The binder, an antibody Fv, covered a mostly helical surface of a PIN domain-containing protein from Cellulomonas, together with the edges of neighboring loops. This surface mixed charged side chains with exposed aromatic and methionine residues.

Target sequence: MGRVPPRVVESPRVYADGSALTRFLPGAPQGQMWRAWAERFEPMLLTTPLGTTELRGTARTLGGQAVQDVAHDVARRLEVIRFSDQAIARATDVGGVATAYVALHCGAMLTHRDVTGVATYDAHLARLGALFGLVVVSPGLPTRWWERDATPW

Starting design: VH: QVHLQQSGAELLRPGTSVKMSCKASGYTFTSYWMGWTKQRPGHGLEWIGDIFAGKDVVNYNEKFKGKATLTADKSSSTAYMQFSSLTSEDSAIYYCARELAIYLNEDDTIYWGQGTSVTVSS VL: DIILTQDELSNPVTSGESVSISCRSSKSSDDEDDYLFANWFLQRPGQSPQLLIYLDDKRASGVSDRFSGSGSGTDFTLEISRVKAEDVGVYYCQQLDNNIYTFGGGTKLEIK

In silico complex, binder last:
Amino acid sequence: MGRVPPRVVESPRVYADGSALTRFLPGAPQGQMWRAWAERFEPMLLTTPLGTTELRGTARTLGGQAVQDVAHDVARRLEVIRFSDQAIARATDVGGVATAYVALHCGAMLTHRDVTGVATYDAHLARLGALFGLVVVSPGLPTRWWERDATPW
Amino acid sequence: QVHLQQSGAELLRPGTSVKMSCKASGYTFTSYWMGWTKQRPGHGLEWIGDIFAGKDVVNYNEKFKGKATLTADKSSSTAYMQFSSLTSEDSAIYYCARELAIYLNEDDTIYWGQGTSVTVSS
Amino acid sequence: DIILTQDELSNPVTSGESVSISCRSSKSSDDEDDYLFANWFLQRPGQSPQLLIYLDDKRASGVSDRFSGSGSGTDFTLEISRVKAEDVGVYYCQQLDNNIYTFGGGTKLEIK
Repeated sequence: MGRVPPRVVESPRVYADGSALTRFLPGAPQGQMWRAWAERFEPMLLTTPLGTTELRGTARTLGGQAVQDVAHDVARRLEVIRFSDQAIARATDVGGVATAYVALHCGAMLTHRDVTGVATYDAHLARLGALFGLVVVSPGLPTRWWERDATPW
Repeated sequence: QVHLQQSGAELLRPGTSVKMSCKASGYTFTSYWMGWTKQRPGHGLEWIGDIFAGKDVVNYNEKFKGKATLTADKSSSTAYMQFSSLTSEDSAIYYCARELAIYLNEDDTIYWGQGTSVTVSS
Repeated sequence: DIILTQDELSNPVTSGESVSISCRSSKSSDDEDDYLFANWFLQRPGQSPQLLIYLDDKRASGVSDRFSGSGSGTDFTLEISRVKAEDVGVYYCQQLDNNIYTFGGGTKLEIK
């Protein structure tokens, strides 16, 4: 399956969903590799209230004040963009082939003019990002890991 | 091809300032950190700081805060470093480098400029 | 501030031998989430530095498989197998902590 080439923008950004943001939490899988990347490239990160909700929900489930403090700090320091009407319309376009949460992430990331990459550990969102020409960022996972089980939509 | 071209050698008097440049080509300038490193004769490498041109974020080694000023011009893909209040201890070679990005699916490396020689004479 | 300590090699190395270069970090951590990776550089005489290894053990693009790295805790090692004349230079370790890079003092490799 071919990829759309990445868009060229003046100040590129990377959209992160909750699966990426939870790698900030203590003991998270791929956490060392995620934090090594994010330490340098956090200034590019964007998310939505859905991403921060996914982060805080995971932190609450894991429990403990230290874990929840990390989630709070992450949610405060990242730029959080709102769901525009255009983003919701775009989410509807992909909703037939993705869960509502994946569709909302996809709508948000595709409508922001500066987003050229997607940080995620969710295979469906990664596949959609690659299909639409976004660079997929998943530190610690193998090359094109989202293609290994080439599952129909 | 990634290429970093640094400005030419400088001969300067103590107490003055210098501004040196590092022009980048062959990659998206706003997607990478540009670092600066000092090397005095007979000494090792000393990291000064870096700049992320995409968001104008700057980090400084504490030793160089107030001494070095890092800027970038996105339209010309050029990073700048200014040193103030020069002394003989500022006589060194100064390198710019495109720092690691650690992208999935790519081999990675650091690309260095050729160095700018600064000599401060009393 | 991090201090990276590199030992001197006591003698020039015979061509074809293997050599280990060590780096020790003053930053210690009991928590794997605070672990700091090391990078390794070679600077040949009269040249700009060259990245050899990043994230402890990953070879940079274009670097020979004669170079390998490892690390744990605060101790990091660069291994050079079958040392060649082109390996002569100064080797530096480096760490990143809180967006600040620090270089070690350097280890000079000479061939007799």

All structures and outcomes here were computed, and none was tested by experiment. Residues are numbered sequentially along each chain, without antibody numbering conventions. Binder residues are labeled heavy or light, and all others belong to the target.

In the starting model, the light chain lay along the helical stretch from Gln32 to Arg40, while the heavy chain covered Arg40 to Met44 and reached the loop at Glu10 and Ser11. The chains met at Arg40, which formed salt bridges with heavy Asp50 and heavy Glu99. Each variant was built on and compared with the template, meaning the best design so far.

The first variant was light F37M+N99G. Light Phe37 had rested against Gln32 and Ala36, and light Asn99 had hydrogen-bonded to Glu39 and Arg40. The variant underperformed badly in silico and was discarded. No reliable pose emerged, so its contacts could not be read. Losing a flat packing surface, a polar side chain or both could have been responsible.

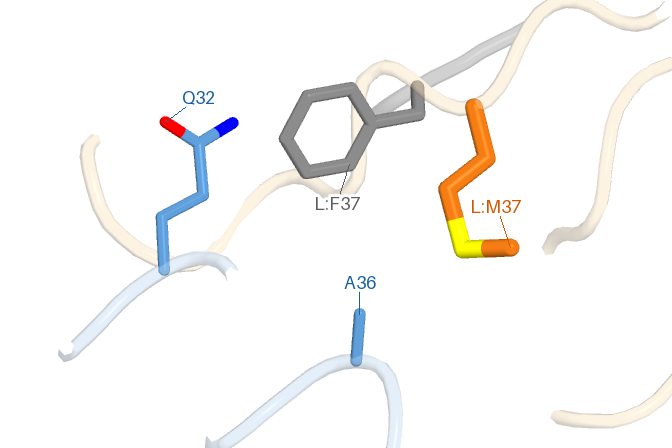
Light F37M is shown near target Gln32 and Ala36, with the old side chain in gray, the new one in orange and target residues in blue. Throughout, dashed lines are the polar contacts of just the one model drawn; the text follows the consensus of the predictions, so the two can differ.

Heavy K55R changed a CDR-H2 lysine that touched Pro43 and sat near the like charge of Arg13. This variant outperformed the starting design and became the template. The arginine remained close to Arg13, but now packed against it as well as Pro43, and hydrogen-bonded to the Pro43 backbone. Elsewhere, heavy Lys74 gained a salt bridge with Glu10, and heavy Ala101 lost contact with Phe41. The broad guanidinium group probably offered enough packing and hydrogen bonding to offset the repulsion.

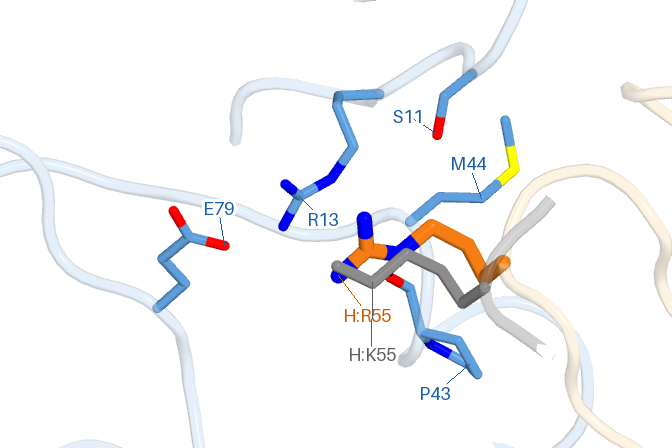
Heavy K55R is shown with target Ser11, Arg13, Pro43, Met44 and Glu79.

The next variant combined heavy E106W with light L96E. Heavy Glu106 had no consistent contact, whereas light Leu96 lay against Glu39 and Arg40. The pair underperformed in silico, and neither change was kept. The tryptophan reached Pro6, and the new glutamate still touched Arg40 but brought a negative charge close to Glu39. That repulsion was a plausible cause, although the two changes were not separated.

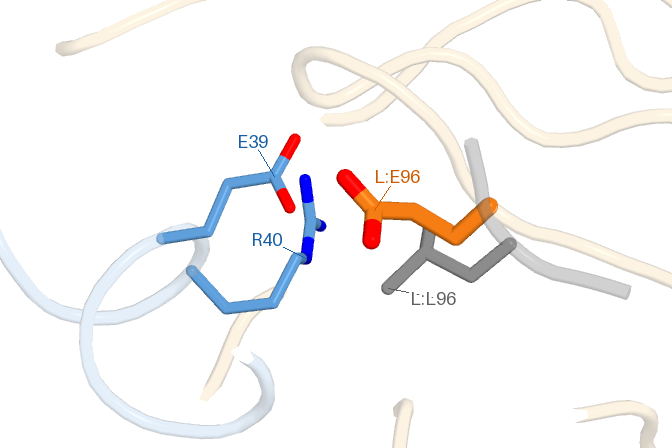
Light L96E is shown beside target Glu39 and Arg40.

In heavy F52E with light Y35M, the phenylalanine being replaced had packed against Phe41 and Met44, while the tyrosine only grazed Gln32. The result fell far below the template, which was retained. The prediction gave no dependable pose. A carboxylate would be costly to bury against two nonpolar side chains, making the heavy change the likelier culprit, though the light change could have contributed.

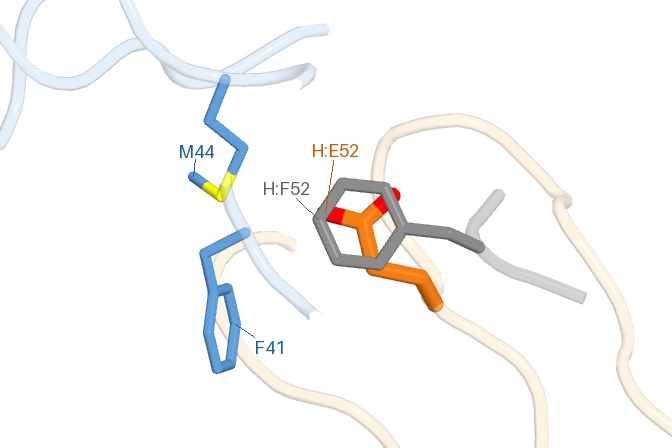
Heavy F52E is shown with target Phe41 and Met44.

Light D33S removed a CDR-L1 aspartate that lay against Arg35 and formed a salt bridge with it. The variant performed about as well as the template and was not adopted. Serine made only glancing contact with Arg35, so the ion pair apparently added little. Exposed salt bridges often do, because water solvates the separated charges well.

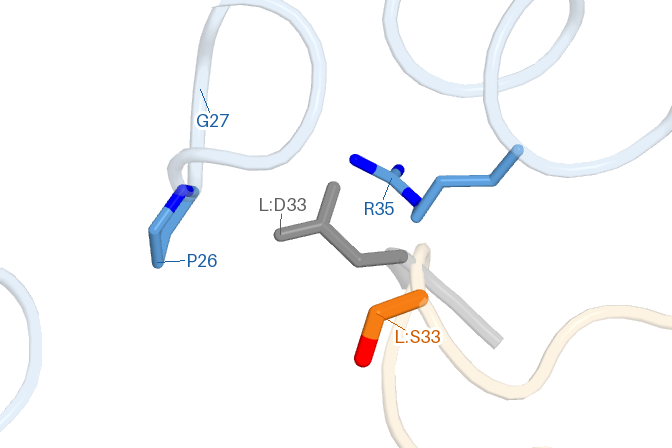
Light D33S is shown near target Pro26, Gly27 and Arg35.

Light L96F put an aromatic ring in place of the leucine that packed against Glu39 and Arg40. It underperformed by a wide margin, and the leucine stayed. Phenylalanine touched the same residues, but light Asn99 lost its backbone hydrogen bond to Glu39, and heavy Lys74 lost its contact with Glu10. A new contact between heavy Leu104 and Val137 did not compensate. The larger ring may have displaced CDR-L3 and shifted the binder.

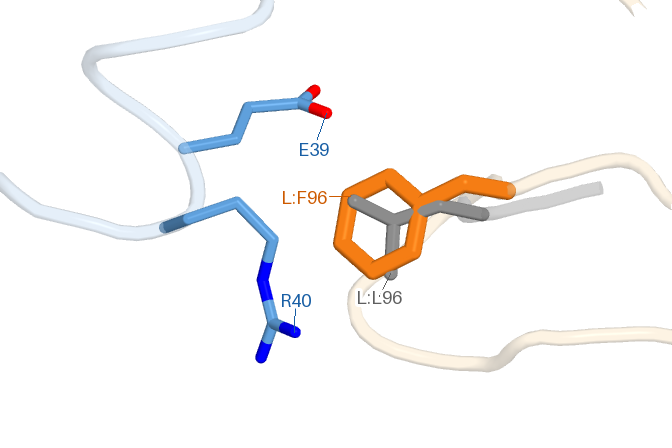
Light L96F is shown against target Glu39 and Arg40.

Heavy I102E was then paired with light D97K. The isoleucine had no lasting contact with the target, and the aspartate sat near the like charge of Glu39. Together the changes outperformed the template in silico, and both were carried forward. Heavy Glu102 made a backbone hydrogen bond to Trp37, while light Lys97 only brushed Glu39. Heavy Arg55 gained a salt bridge with Glu79, heavy Tyr103 bonded to the Gly140 backbone, and heavy Leu104 met Trp37, although heavy Lys74 left Glu10. Relief of repulsion near Glu39 or a better-seated CDR-H3 could have explained the gain.

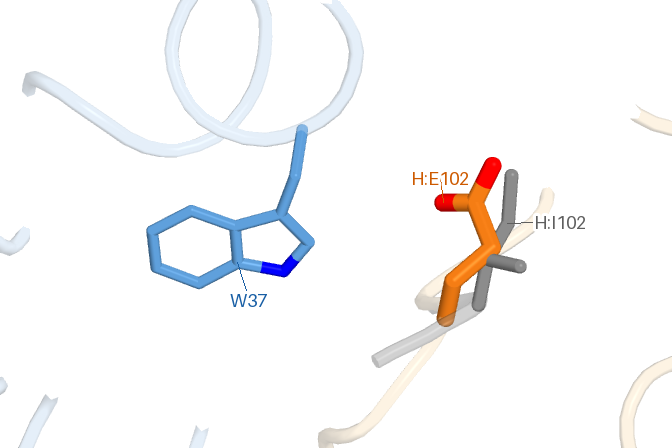
Heavy I102E is shown next to target Trp37.

Heavy E99N replaced one of the acidic partners of Arg40 with a neutral amide. Performance was essentially unchanged, so the template stood. The asparagine made no steady contact, and small gains around Glu10 to Pro12 accompanied losses at Glu79, Gly140 and Trp37. The salt bridge seemed dispensable, perhaps because heavy Asp50 could still balance the charge of Arg40.

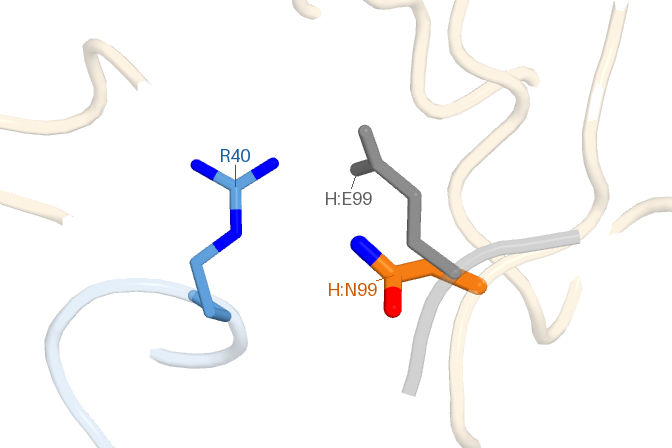
Heavy E99N is shown near target Arg40.

Light L55I exchanged the CDR-L2 leucine that packed on Met33 for its isomer. This variant greatly underperformed and was dropped. Isoleucine still touched Met33, but the heavy chain lost its contacts from heavy Arg55 to Glu79, heavy Tyr103 to Gly140 and heavy Leu104 to Trp37. Those same losses had been tolerated in the preceding variant, so the contacts did not explain the decline. Branching nearer the backbone may have fitted this site poorly.

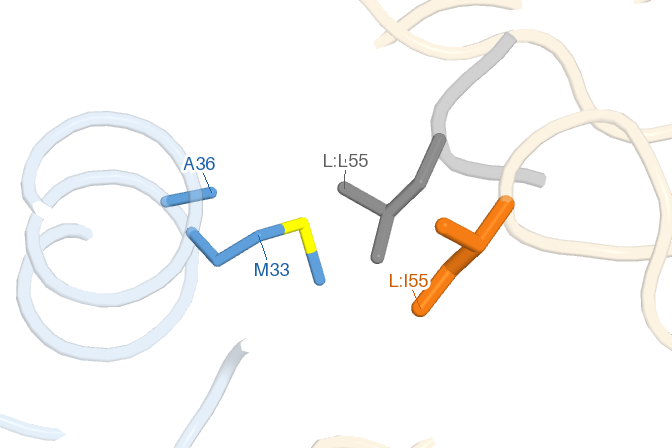
Light L55I is shown with target Met33 and Ala36.

Heavy F52L shrank the side chain that lay against Phe41 and Met44. The variant outperformed the template and replaced it. Leucine kept only the Met44 contact, but heavy Thr30 gained a hydrogen bond to the Val9 backbone and packed on Pro12. Heavy Arg55 bonded to Ser11 and gave up Glu79. A smaller side chain that was still nonpolar may have let the heavy chain settle closer to this loop.

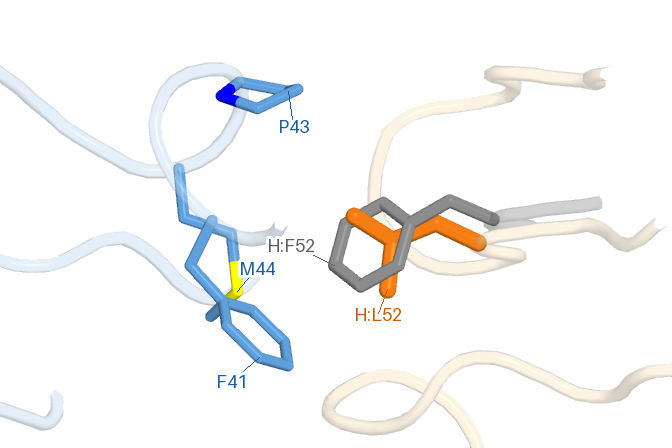
Heavy F52L is shown with target Phe41, Pro43 and Met44.

Heavy E102I restored the original isoleucine where glutamate had made a backbone hydrogen bond to Trp37. The two designs were about level in silico, and the template kept its glutamate. Isoleucine made only faint contact with Trp37. This suggested that the earlier paired gain owed more to light D97K, although the background had since changed.

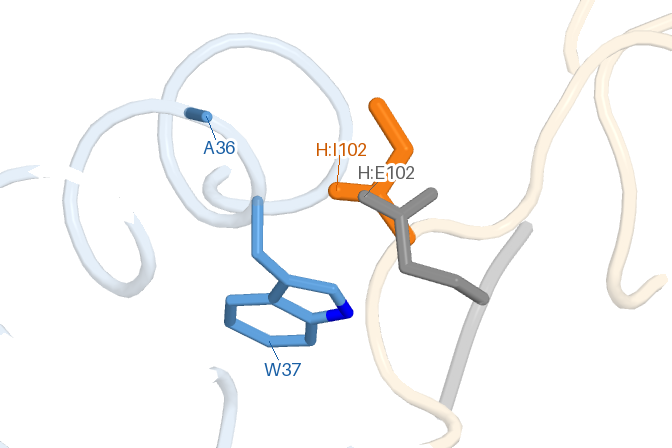
Heavy E102I is shown near target Ala36 and Trp37.

Heavy A101G+E102I+Y103E altered adjacent residues of CDR-H3. Heavy Ala101 had touched Phe41, and heavy Glu102 had bonded to Trp37 through the backbone. Heavy Tyr103 had packed against Trp37, Val137 and Pro139 and bonded to the Gly140 backbone. The combination outperformed the template and was adopted whole.

Heavy Ile102 now kept the backbone bond and also nestled among Trp37, Phe41, Met44, Val135 and Val137. The glycine scarcely touched Phe41, and heavy Glu103 lay against Val135. Light Tyr101 also gained a hydrogen bond to Arg40. Since isoleucine alone had made no difference, the gain appeared to need one or both neighboring changes. A flexible glycine and removal of the bulky tyrosine may have let it reach this hydrophobic patch.

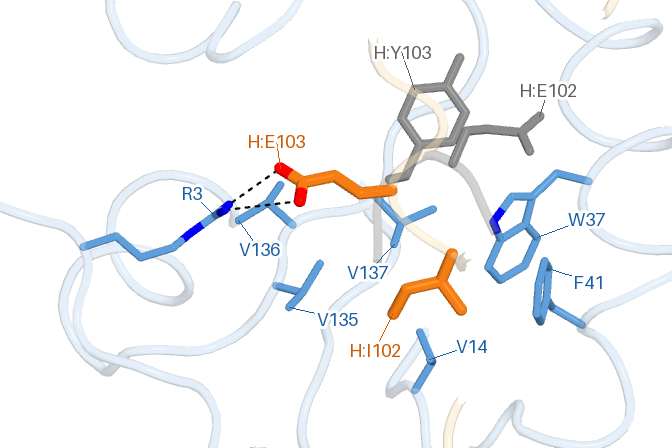
Heavy E102I and Y103E are shown with target Arg3, Val14, Trp37, Phe41 and Val135 to Val137, with the old binder laid onto the new pose.

Heavy L104F with light Y35F changed residues that packed on Trp37 and Gln32, respectively. The variant neither outperformed nor underperformed, and was set aside. Heavy Phe104 added contact with Ala36, and light Phe35 still met Gln32. However, light Asp33 lost its salt bridge with Arg35, and light Phe37 lost contact with Gln32. The gains and losses may have canceled, or all may have been minor.

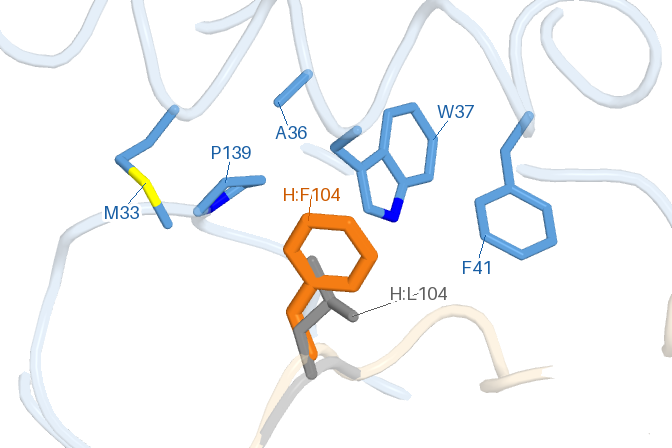
Heavy L104F is shown with target Met33, Ala36, Trp37, Phe41 and Pro139.

Heavy E99R with light E32R reversed the charges of a glutamate paired with Arg40 and another whose backbone bonded to Gln32. In silico the variant roughly matched the template, which remained in place. Heavy Arg99 made no stable contact, again suggesting that this salt bridge was optional. Light Arg32 preserved the bond to Gln32, as expected for an interaction made by the main chain.

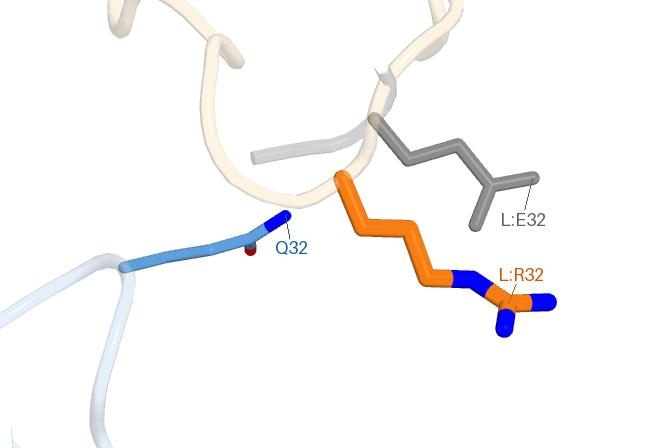
Light E32R is shown beside target Gln32.

The best design overall was therefore the one made by heavy A101G+E102I+Y103E. It differed from the start by heavy F52L+K55R+A101G+Y103E and light D97K, with heavy position 102 back at isoleucine. It far outperformed the starting design in silico, and its interface was predicted with confidence.

Final design: VH: QVHLQQSGAELLRPGTSVKMSCKASGYTFTSYWMGWTKQRPGHGLEWIGDILAGRDVVNYNEKFKGKATLTADKSSSTAYMQFSSLTSEDSAIYYCARELGIELNEDDTIYWGQGTSVTVSS VL: DIILTQDELSNPVTSGESVSISCRSSKSSDDEDDYLFANWFLQRPGQSPQLLIYLDDKRASGVSDRFSGSGSGTDFTLEISRVKAEDVGVYYCQQLKNNIYTFGGGTKLEIK

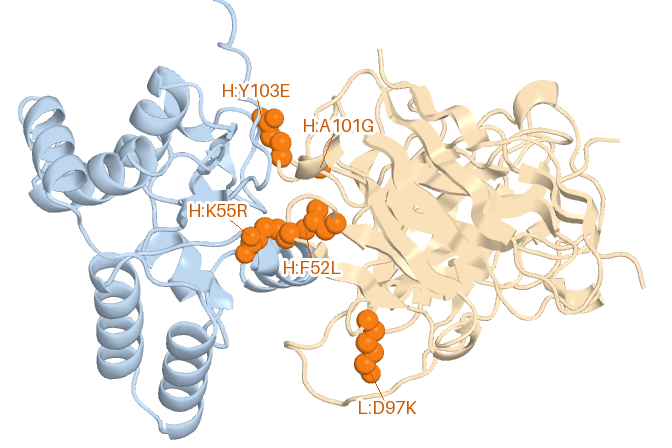
The final complex is shown with the target in pale blue, the binder in pale orange and side chains that differ from the start as orange spheres.

On this target, the predictions favored nonpolar side chains of closely matched size and shape. Heavy Ile102, flanked by glycine and glutamate, filled the patch formed by Trp37, Phe41, Met44, Val135 and Val137. Leucine was preferred at heavy 52 against Met44, at light 55 against Met33, and at light 96 against Glu39 and Arg40. Arginine suited heavy 55, where it could both pack and donate hydrogen bonds near Ser11 and Pro43.

Arg40 remained central, enclosed by heavy Trp33, heavy Asp50, light Asn99 and light Tyr101, though none of these was tested alone. The salt bridges from heavy Glu99 and light Asp33 appeared expendable. The predictions argued against a ring at light 96 and isoleucine at light 55. Less directly, because the changes came in pairs, they also argued against acidic side chains near Glu39 or against Phe41 and Met44, and against giving up light Phe37 and light Asn99 together.